Interviewer: The target is single-stranded DNA-binding protein from Pseudomonadota: MQNLFIGKGNLGDSPTLKRIPRKNNSGEEFSVCSMRVYFGRYGVDQATGEVGQIGGFWREVEIYGSKAEACAQFLRKGARVLVIGEERDFFAKDETTNAEVQVIKIVAEDVALQLTRIESITYKQANRPAAARDQDEPSEEDVPA

The starting minibinder is: GYVDLVDEEKIRRVVRRKYESRGLPVEKVLVAVNDVEEYEFVSIIILVVFKDGSVKEIDVYVAYEKLEELNQ

The two are predicted to dock like this:
Amino acid sequence: MQNLFIGKGNLGDSPTLKRIPRKNNSGEEFSVCSMRVYFGRYGVDQATGEVGQIGGFWREVEIYGSKAEACAQFLRKGARVLVIGEERDFFAKDETTNAEVQVIKIVAEDVALQLTRIESITYKQANRPAAARDQDEPSEEDVPA
Amino acid sequence: GYVDLVDEEKIRRVVRRKYESRGLPVEKVLVAVNDVEEYEFVSIIILVVFKDGSVKEIDVYVAYEKLEELNQ
């Protein structure tokens, strides 16, 4: 059963990236990015009538693959994100008593950065345009033989 | 499945020994093991509960092919 999660929150710290070597035919290194996100709620404080934070919760958020690389590269402490994924619970067990502790994580399909706090964005150039070439100094752009 | 190839008792024992050898008394070690089939690895969550009540979480990720190698 899949528990769909959609929420907006702020990173408590910069993400942590782990890269796991793979020996299979894919040749691609596997990446896991972990982040602690606070999903706060805003509303009217009944005591004061003022709008403010009225609750929230922390969740560990994991994302895998190329999206993990991107999260680690661009997200920082305090970043505001929309998280879409699955809320998963795990039960960690004691060796002697069989007691269980519930661990809840979000396995994200996507993490989307909120744009309102961004001053500028630069995109990777997919191709070198001929017009831009004429306007810039010629470059051997390290194209190997 | 692949979660069954993980020796949880060995993990608990090794982790307890690691912290106790550093002078950090361990109350208990709890382990959860989960398949991440889409990416072909196992996710292992280790909670180390120290005698002072503090808790440390260790997350370990092991590729399926590595688990197969260890169980040949």

Designer: All structures and binding outcomes here are computed predictions, not measurements.

Interviewer: How do the binder replacements Ala32 to Tyr and Glu57 to Asp alter the interaction?

Designer: The predicted interaction is greatly diminished, with no reliable binding pose. Originally, Ala32 rests against target Ala92 and Glu57 forms a salt bridge with target Lys105. Tyrosine may be too bulky or aspartate too short.

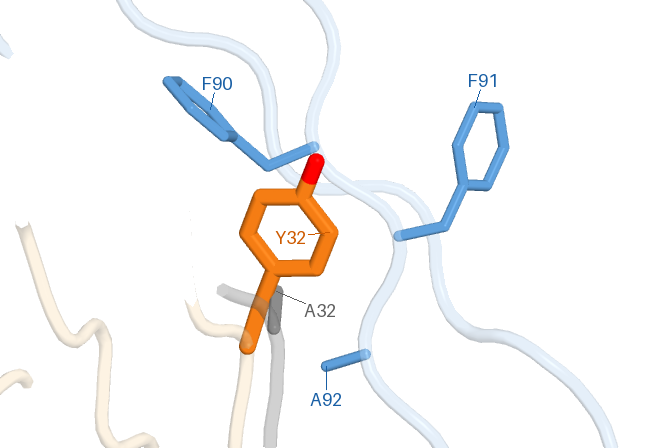
Ala32 to Tyr near target Phe90 and Ala92, with the old side chain gray, the new orange and target residues blue. Each close-up shows one of several predicted models, with close polar atoms joined by dashes; only those that persist from model to model count as bonds in the text.

Interviewer: Would I regret ordering Arg16 to Pro with Tyr61 to Glu?

Designer: Probably; predicted binding is far worse, and no convincing complex forms. Arg16 has no steady target contact, but proline could disrupt its helix. Tyr61 touches target Lys18, Ile20 and Val32 and hydrogen-bonds to target Glu62, which glutamate might repel.

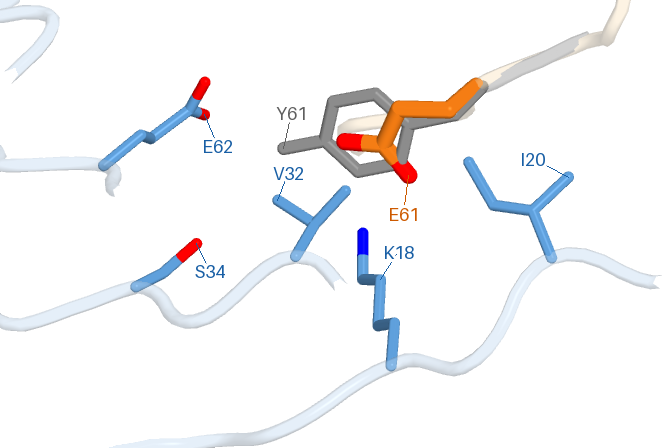
Tyr61 to Glu near target Lys18, Ile20, Val32 and Glu62.

Interviewer: In which direction does Val36 to Phe push binding?

Designer: Upward, in the prediction, making this the baseline. On the binder's first strand, valine only grazes target Tyr64. Phenylalanine packs against target Tyr64, Phe90 and Val107, apparently covering a hydrophobic patch that valine leaves exposed.

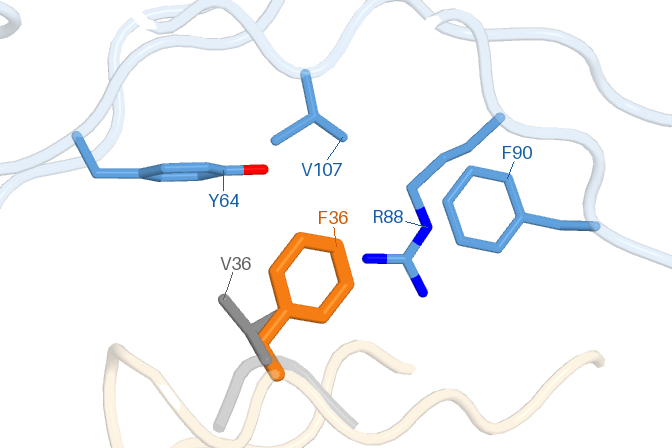
Val36 to Phe near target Tyr64, Arg88, Phe90 and Val107.

Interviewer: Does Val31 to Asn with Glu57 to Trp give the target a stronger partner than the baseline?

Designer: No, a much weaker one, as modelled. Position 31 keeps its backbone hydrogen bond with target Lys93, though asparagine generally suits strands less. Tryptophan trades the salt bridge for packing against target Glu60 and Val103. Either could be responsible.

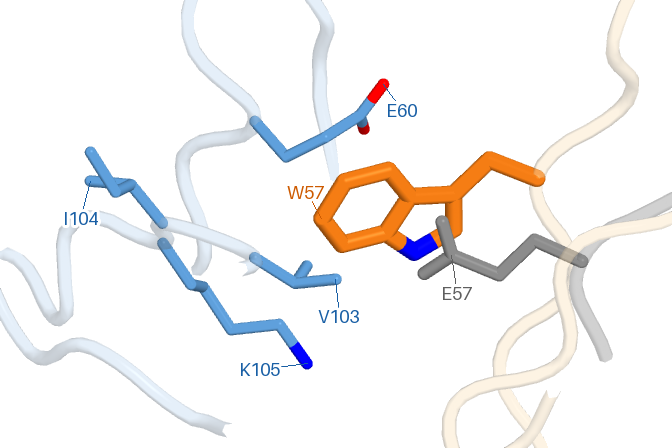
Glu57 to Trp near target Glu60, Val103 and Lys105.

Interviewer: Is Tyr39 to Leu with Glu57 to Trp going to bind worse?

Designer: Yes, far worse, by prediction. Leucine preserves the binder loop's contacts with target Arg22, Phe30 and Tyr64. Both Trp57 mutants lose the target Lys105 bridge and binder Arg12's hydrogen bond to target Lys93, casting suspicion on tryptophan without isolating it.

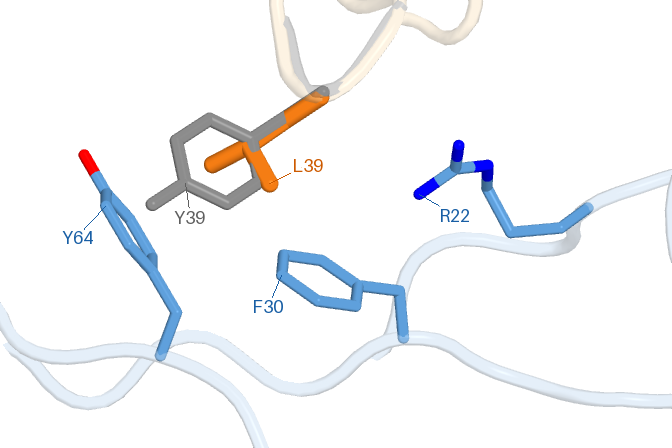
Tyr39 to Leu near target Arg22, Phe30 and Tyr64, with the old binder overlaid on the new pose.

Interviewer: Should Leu30 to Arg with Phe41 to Leu go into affinity maturation?

Designer: It's optional; predicted binding is about unchanged, so the baseline stays. Arginine keeps leucine's contacts with target Ala92, Lys93, Asp94 and Val101, perhaps through its hydrocarbon stem. Leu41 loses target Tyr64 but packs against target Ile20 and Phe30.

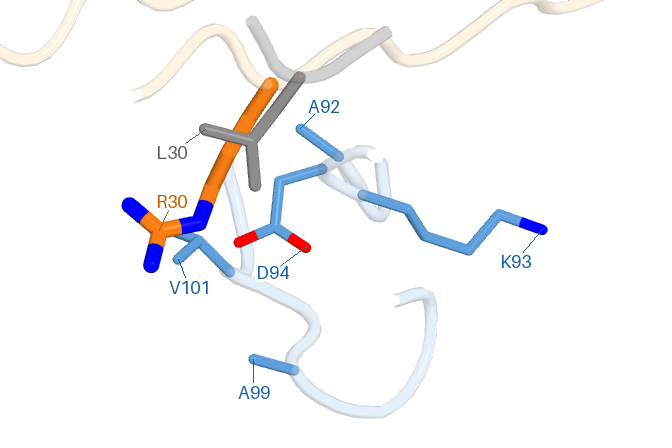
Leu30 to Arg near target Ala92, Lys93, Asp94 and Val101.

Interviewer: How do Glu9 to Asn and Asn34 to Ala alter the interaction?

Designer: The modelled interaction is enhanced, and both join the baseline. In the binder's first helix, Asn9 removes a negative charge beside target Glu95. Ala34 still touches target Phe90, now with a nonpolar side chain. Either change could explain the gain.

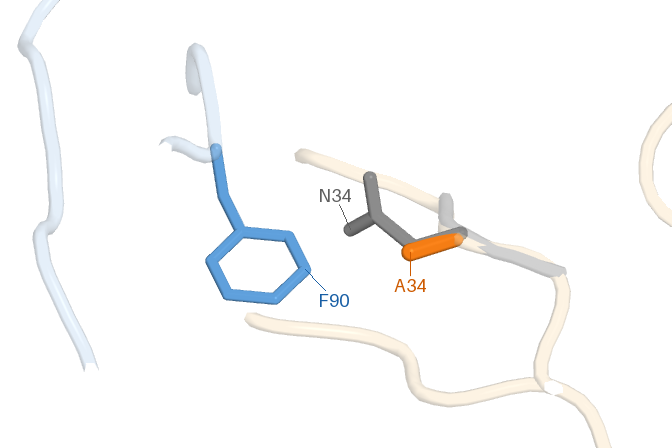
Asn34 to Ala beside target Phe90.

Interviewer: Is Phe41 to Asp something I'd regret ordering?

Designer: Probably; predicted binding falls sharply, leaving no dependable pose. From the binder's second strand, phenylalanine nestles against target Ile20, Phe30 and Tyr64. Leucine appears tolerated, so the likely problem is placing a small, charged group against hydrophobic surface.

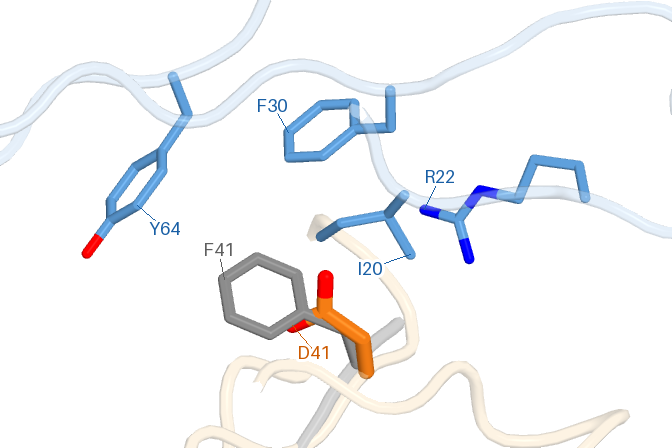
Phe41 to Asp, overlaid on the earlier pose, near target Ile20, Phe30 and Tyr64.

Interviewer: Which way does Glu65 to Asp push binding?

Designer: Predicted binding stays roughly put, and the baseline keeps glutamate. This second-helix position loses its salt bridge to target Arg22 but adds a hydrogen bond to the backbone of target Asn24, possibly compensating.

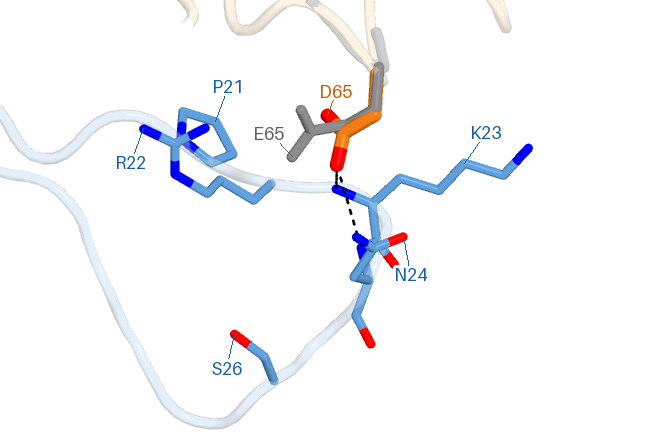
Glu65 to Asp near target Arg22, Lys23 and Asn24.

Interviewer: Does Glu57 to Arg with Asp59 to Gly make a stronger partner?

Designer: No, a weaker one is predicted. Arg57 pairs with target Glu60, but both third-strand salt bridges to target Lys105 disappear. Glycine keeps the backbone hydrogen bond to target Lys18, though it may loosen the strand.

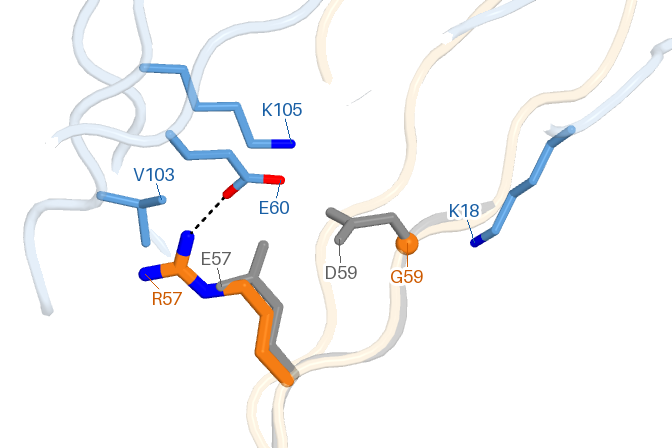
Glu57 to Arg and Asp59 to Gly near target Lys18, Glu60 and Lys105.

Interviewer: Will Phe36 to Pro with Glu65 to Asp bind worse?

Designer: Yes, it is expected to. Asp65 alone changes little, which points to proline. It touches target Tyr64 and makes a backbone hydrogen bond to target Arg88, but gives up the ring's packing against target Phe90 and Val107.

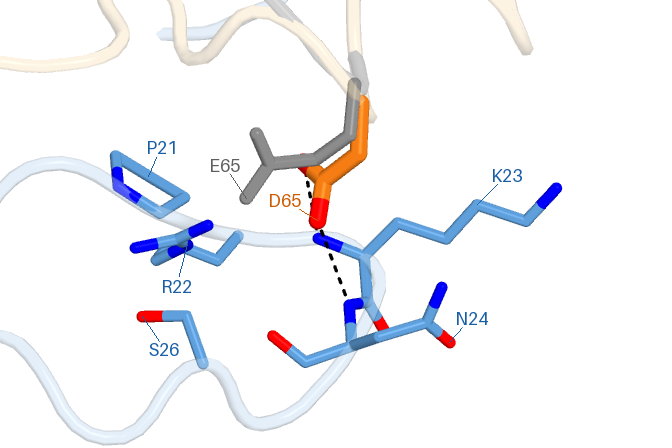
Glu65 to Asp beside target Arg22, Lys23 and Asn24.

Interviewer: Should Glu57 to Arg with Glu65 to Asp enter affinity maturation?

Designer: It's optional; modelled binding is similar, and neither is kept. Arg57 sits near the like charge of target Lys105, but binder Asp59 remains and binder Ser43 gains a hydrogen bond to that lysine. The Glu57 bridge therefore looks dispensable.

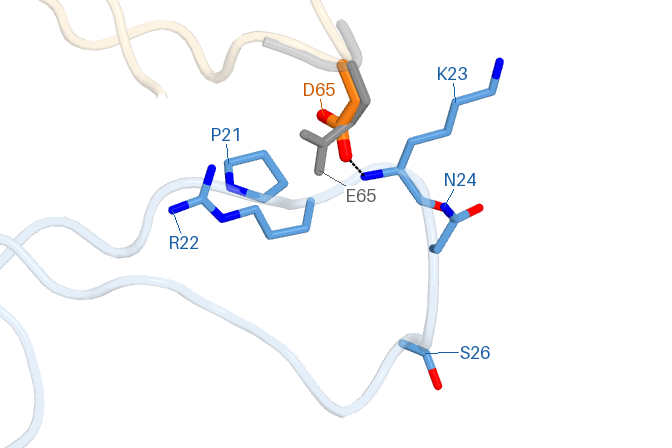
Glu65 to Asp with target Pro21 through Asn24.

Interviewer: How do Arg12 to Trp and Tyr39 to Ile alter the interaction?

Designer: The predicted interaction is diminished. Both positions keep their contacts, so these offer no clear explanation. Elsewhere, binder Leu47 loses target Ala92 and Val101, while other contacts form.

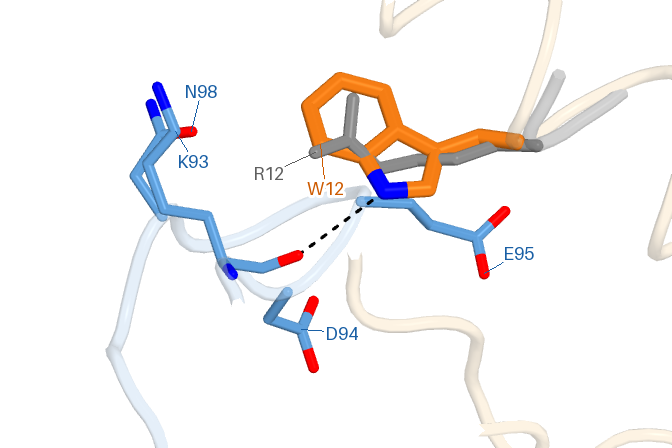
Arg12 to Trp near target Lys93, Asp94 and Glu95.

Interviewer: Would I regret ordering Ile11 to Val with Glu57 to Gln?

Designer: No, predicted binding improves, and both enter the baseline. Neither residue at position 11 steadily touches the target. Glutamine exchanges the target Lys105 bridge for a hydrogen bond to target Glu60. A neutral amide may suit these mixed charges, though Val11 could contribute through the fold.

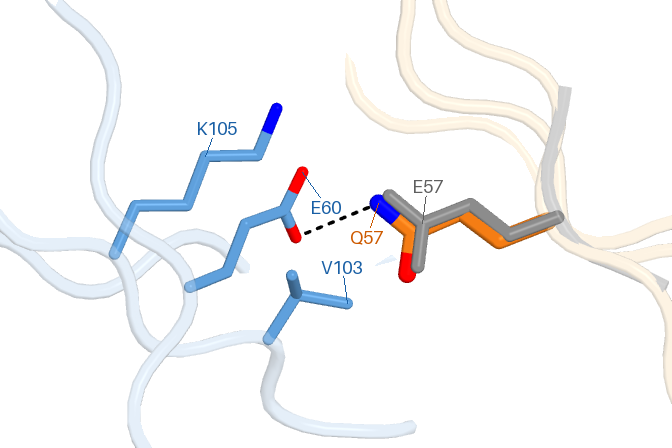
Glu57 to Gln near target Glu60, Val103 and Lys105.

Interviewer: In which direction does Asp59 to Val push binding?

Designer: Downward, as computed. Valine keeps the backbone bond to target Lys18 and removes a negative charge near target Glu60 and Glu62. However, it forfeits the remaining salt bridge to target Lys105, which apparently matters more.

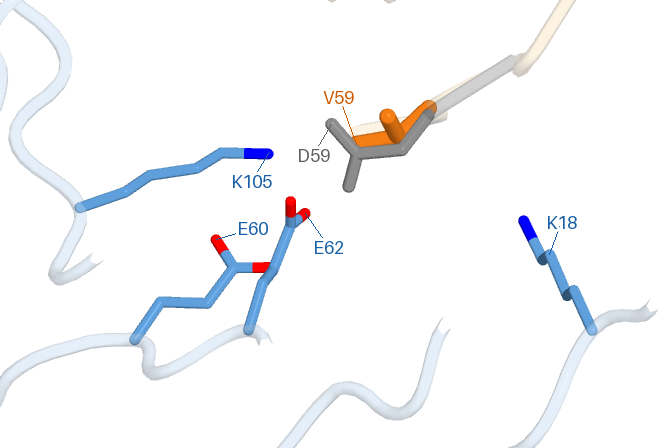
Asp59 to Val near target Lys18, Glu60, Glu62 and Lys105.

Interviewer: Does Leu30 to Met give the target a stronger partner?

Designer: No, a roughly equivalent one is predicted, so leucine stays. Methionine keeps the same neighbors and adds target Glu100. Together with the Arg30 mutant, this suggests that several long side chains fit.

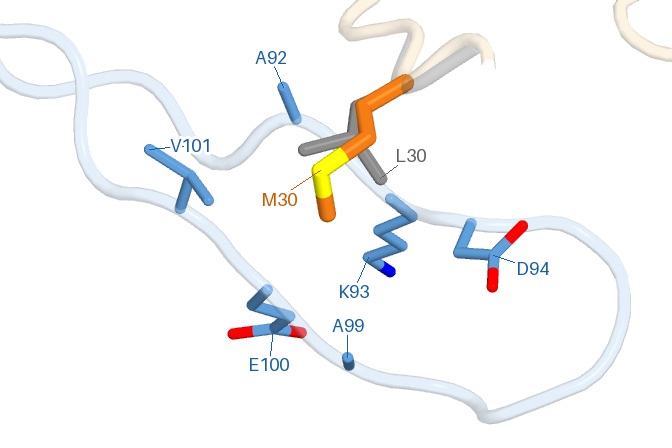
Leu30 to Met near target Ala92, Asp94, Glu100 and Val101.

Interviewer: Is the Ile45 to Trp mutant going to bind worse?

Designer: Yes, far worse in the prediction. On the binder's second strand, isoleucine fits against target Phe90, Val103 and Lys105. Tryptophan touches target Ala92 and Val103, while binder Arg12 loses its hydrogen bond to target Lys93. The bulky ring probably shifts the interface.

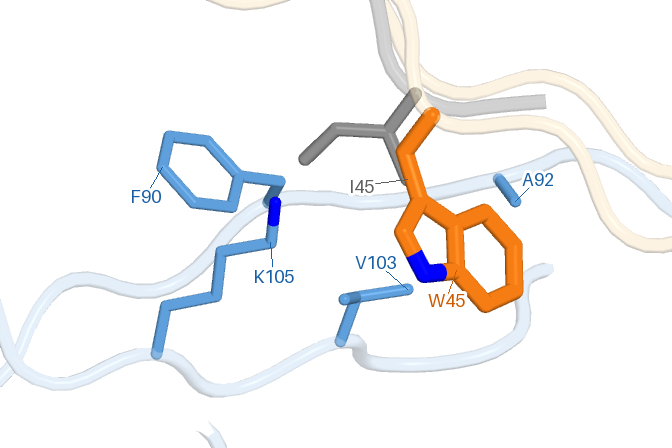
Ile45 to Trp near target Phe90, Ala92, Val103 and Lys105.

Interviewer: Which design is best overall?

Designer: The one combining Glu9 to Asn, Ile11 to Val, Asn34 to Ala, Val36 to Phe and Glu57 to Gln. It has a confidently modelled interface and is predicted to bind far better than the start: GYVDLVDENKVRRVVRRKYESRGLPVEKVLVAVADFEEYEFVSIIILVVFKDGSVKQIDVYVAYEKLEELNQ

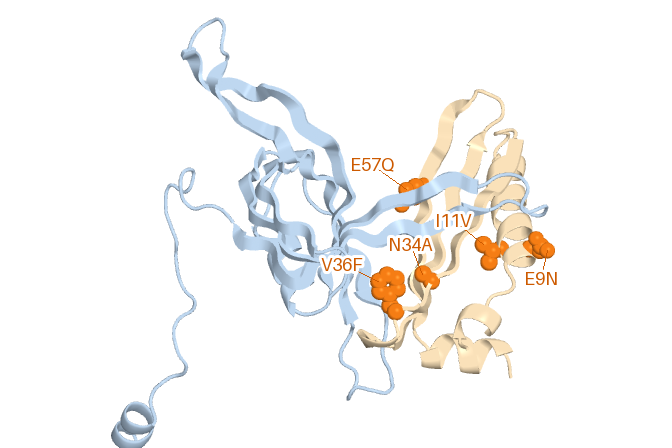
The final complex, with the target pale blue, the binder pale orange and the replaced side chains as orange spheres.

Interviewer: What does this target want from a binder?

Designer: The predictions favor well-fitted hydrophobic side chains against its strands. Binder Phe36, over target Tyr64, Phe90 and Val107, is the clearest gain. The binder also does best with a hydrophobic residue at 41 and isoleucine at 45, while position 30 is permissive. Paired replacements suggest, less firmly, alanine at 32 and 34 and tyrosine at 61.

Among polar contacts, they favor binder Asp59 opposite target Lys105, and possibly neutral amides at binder positions 9 and 57. The best design also retains Val31's backbone bond to target Lys93 and acidic residues facing target Arg22 and Lys23.

On the binder, the predictions argue against aspartate at 41, tryptophan at 45 and losing the acid at 59, and probably against proline at 36 and tryptophan at 57.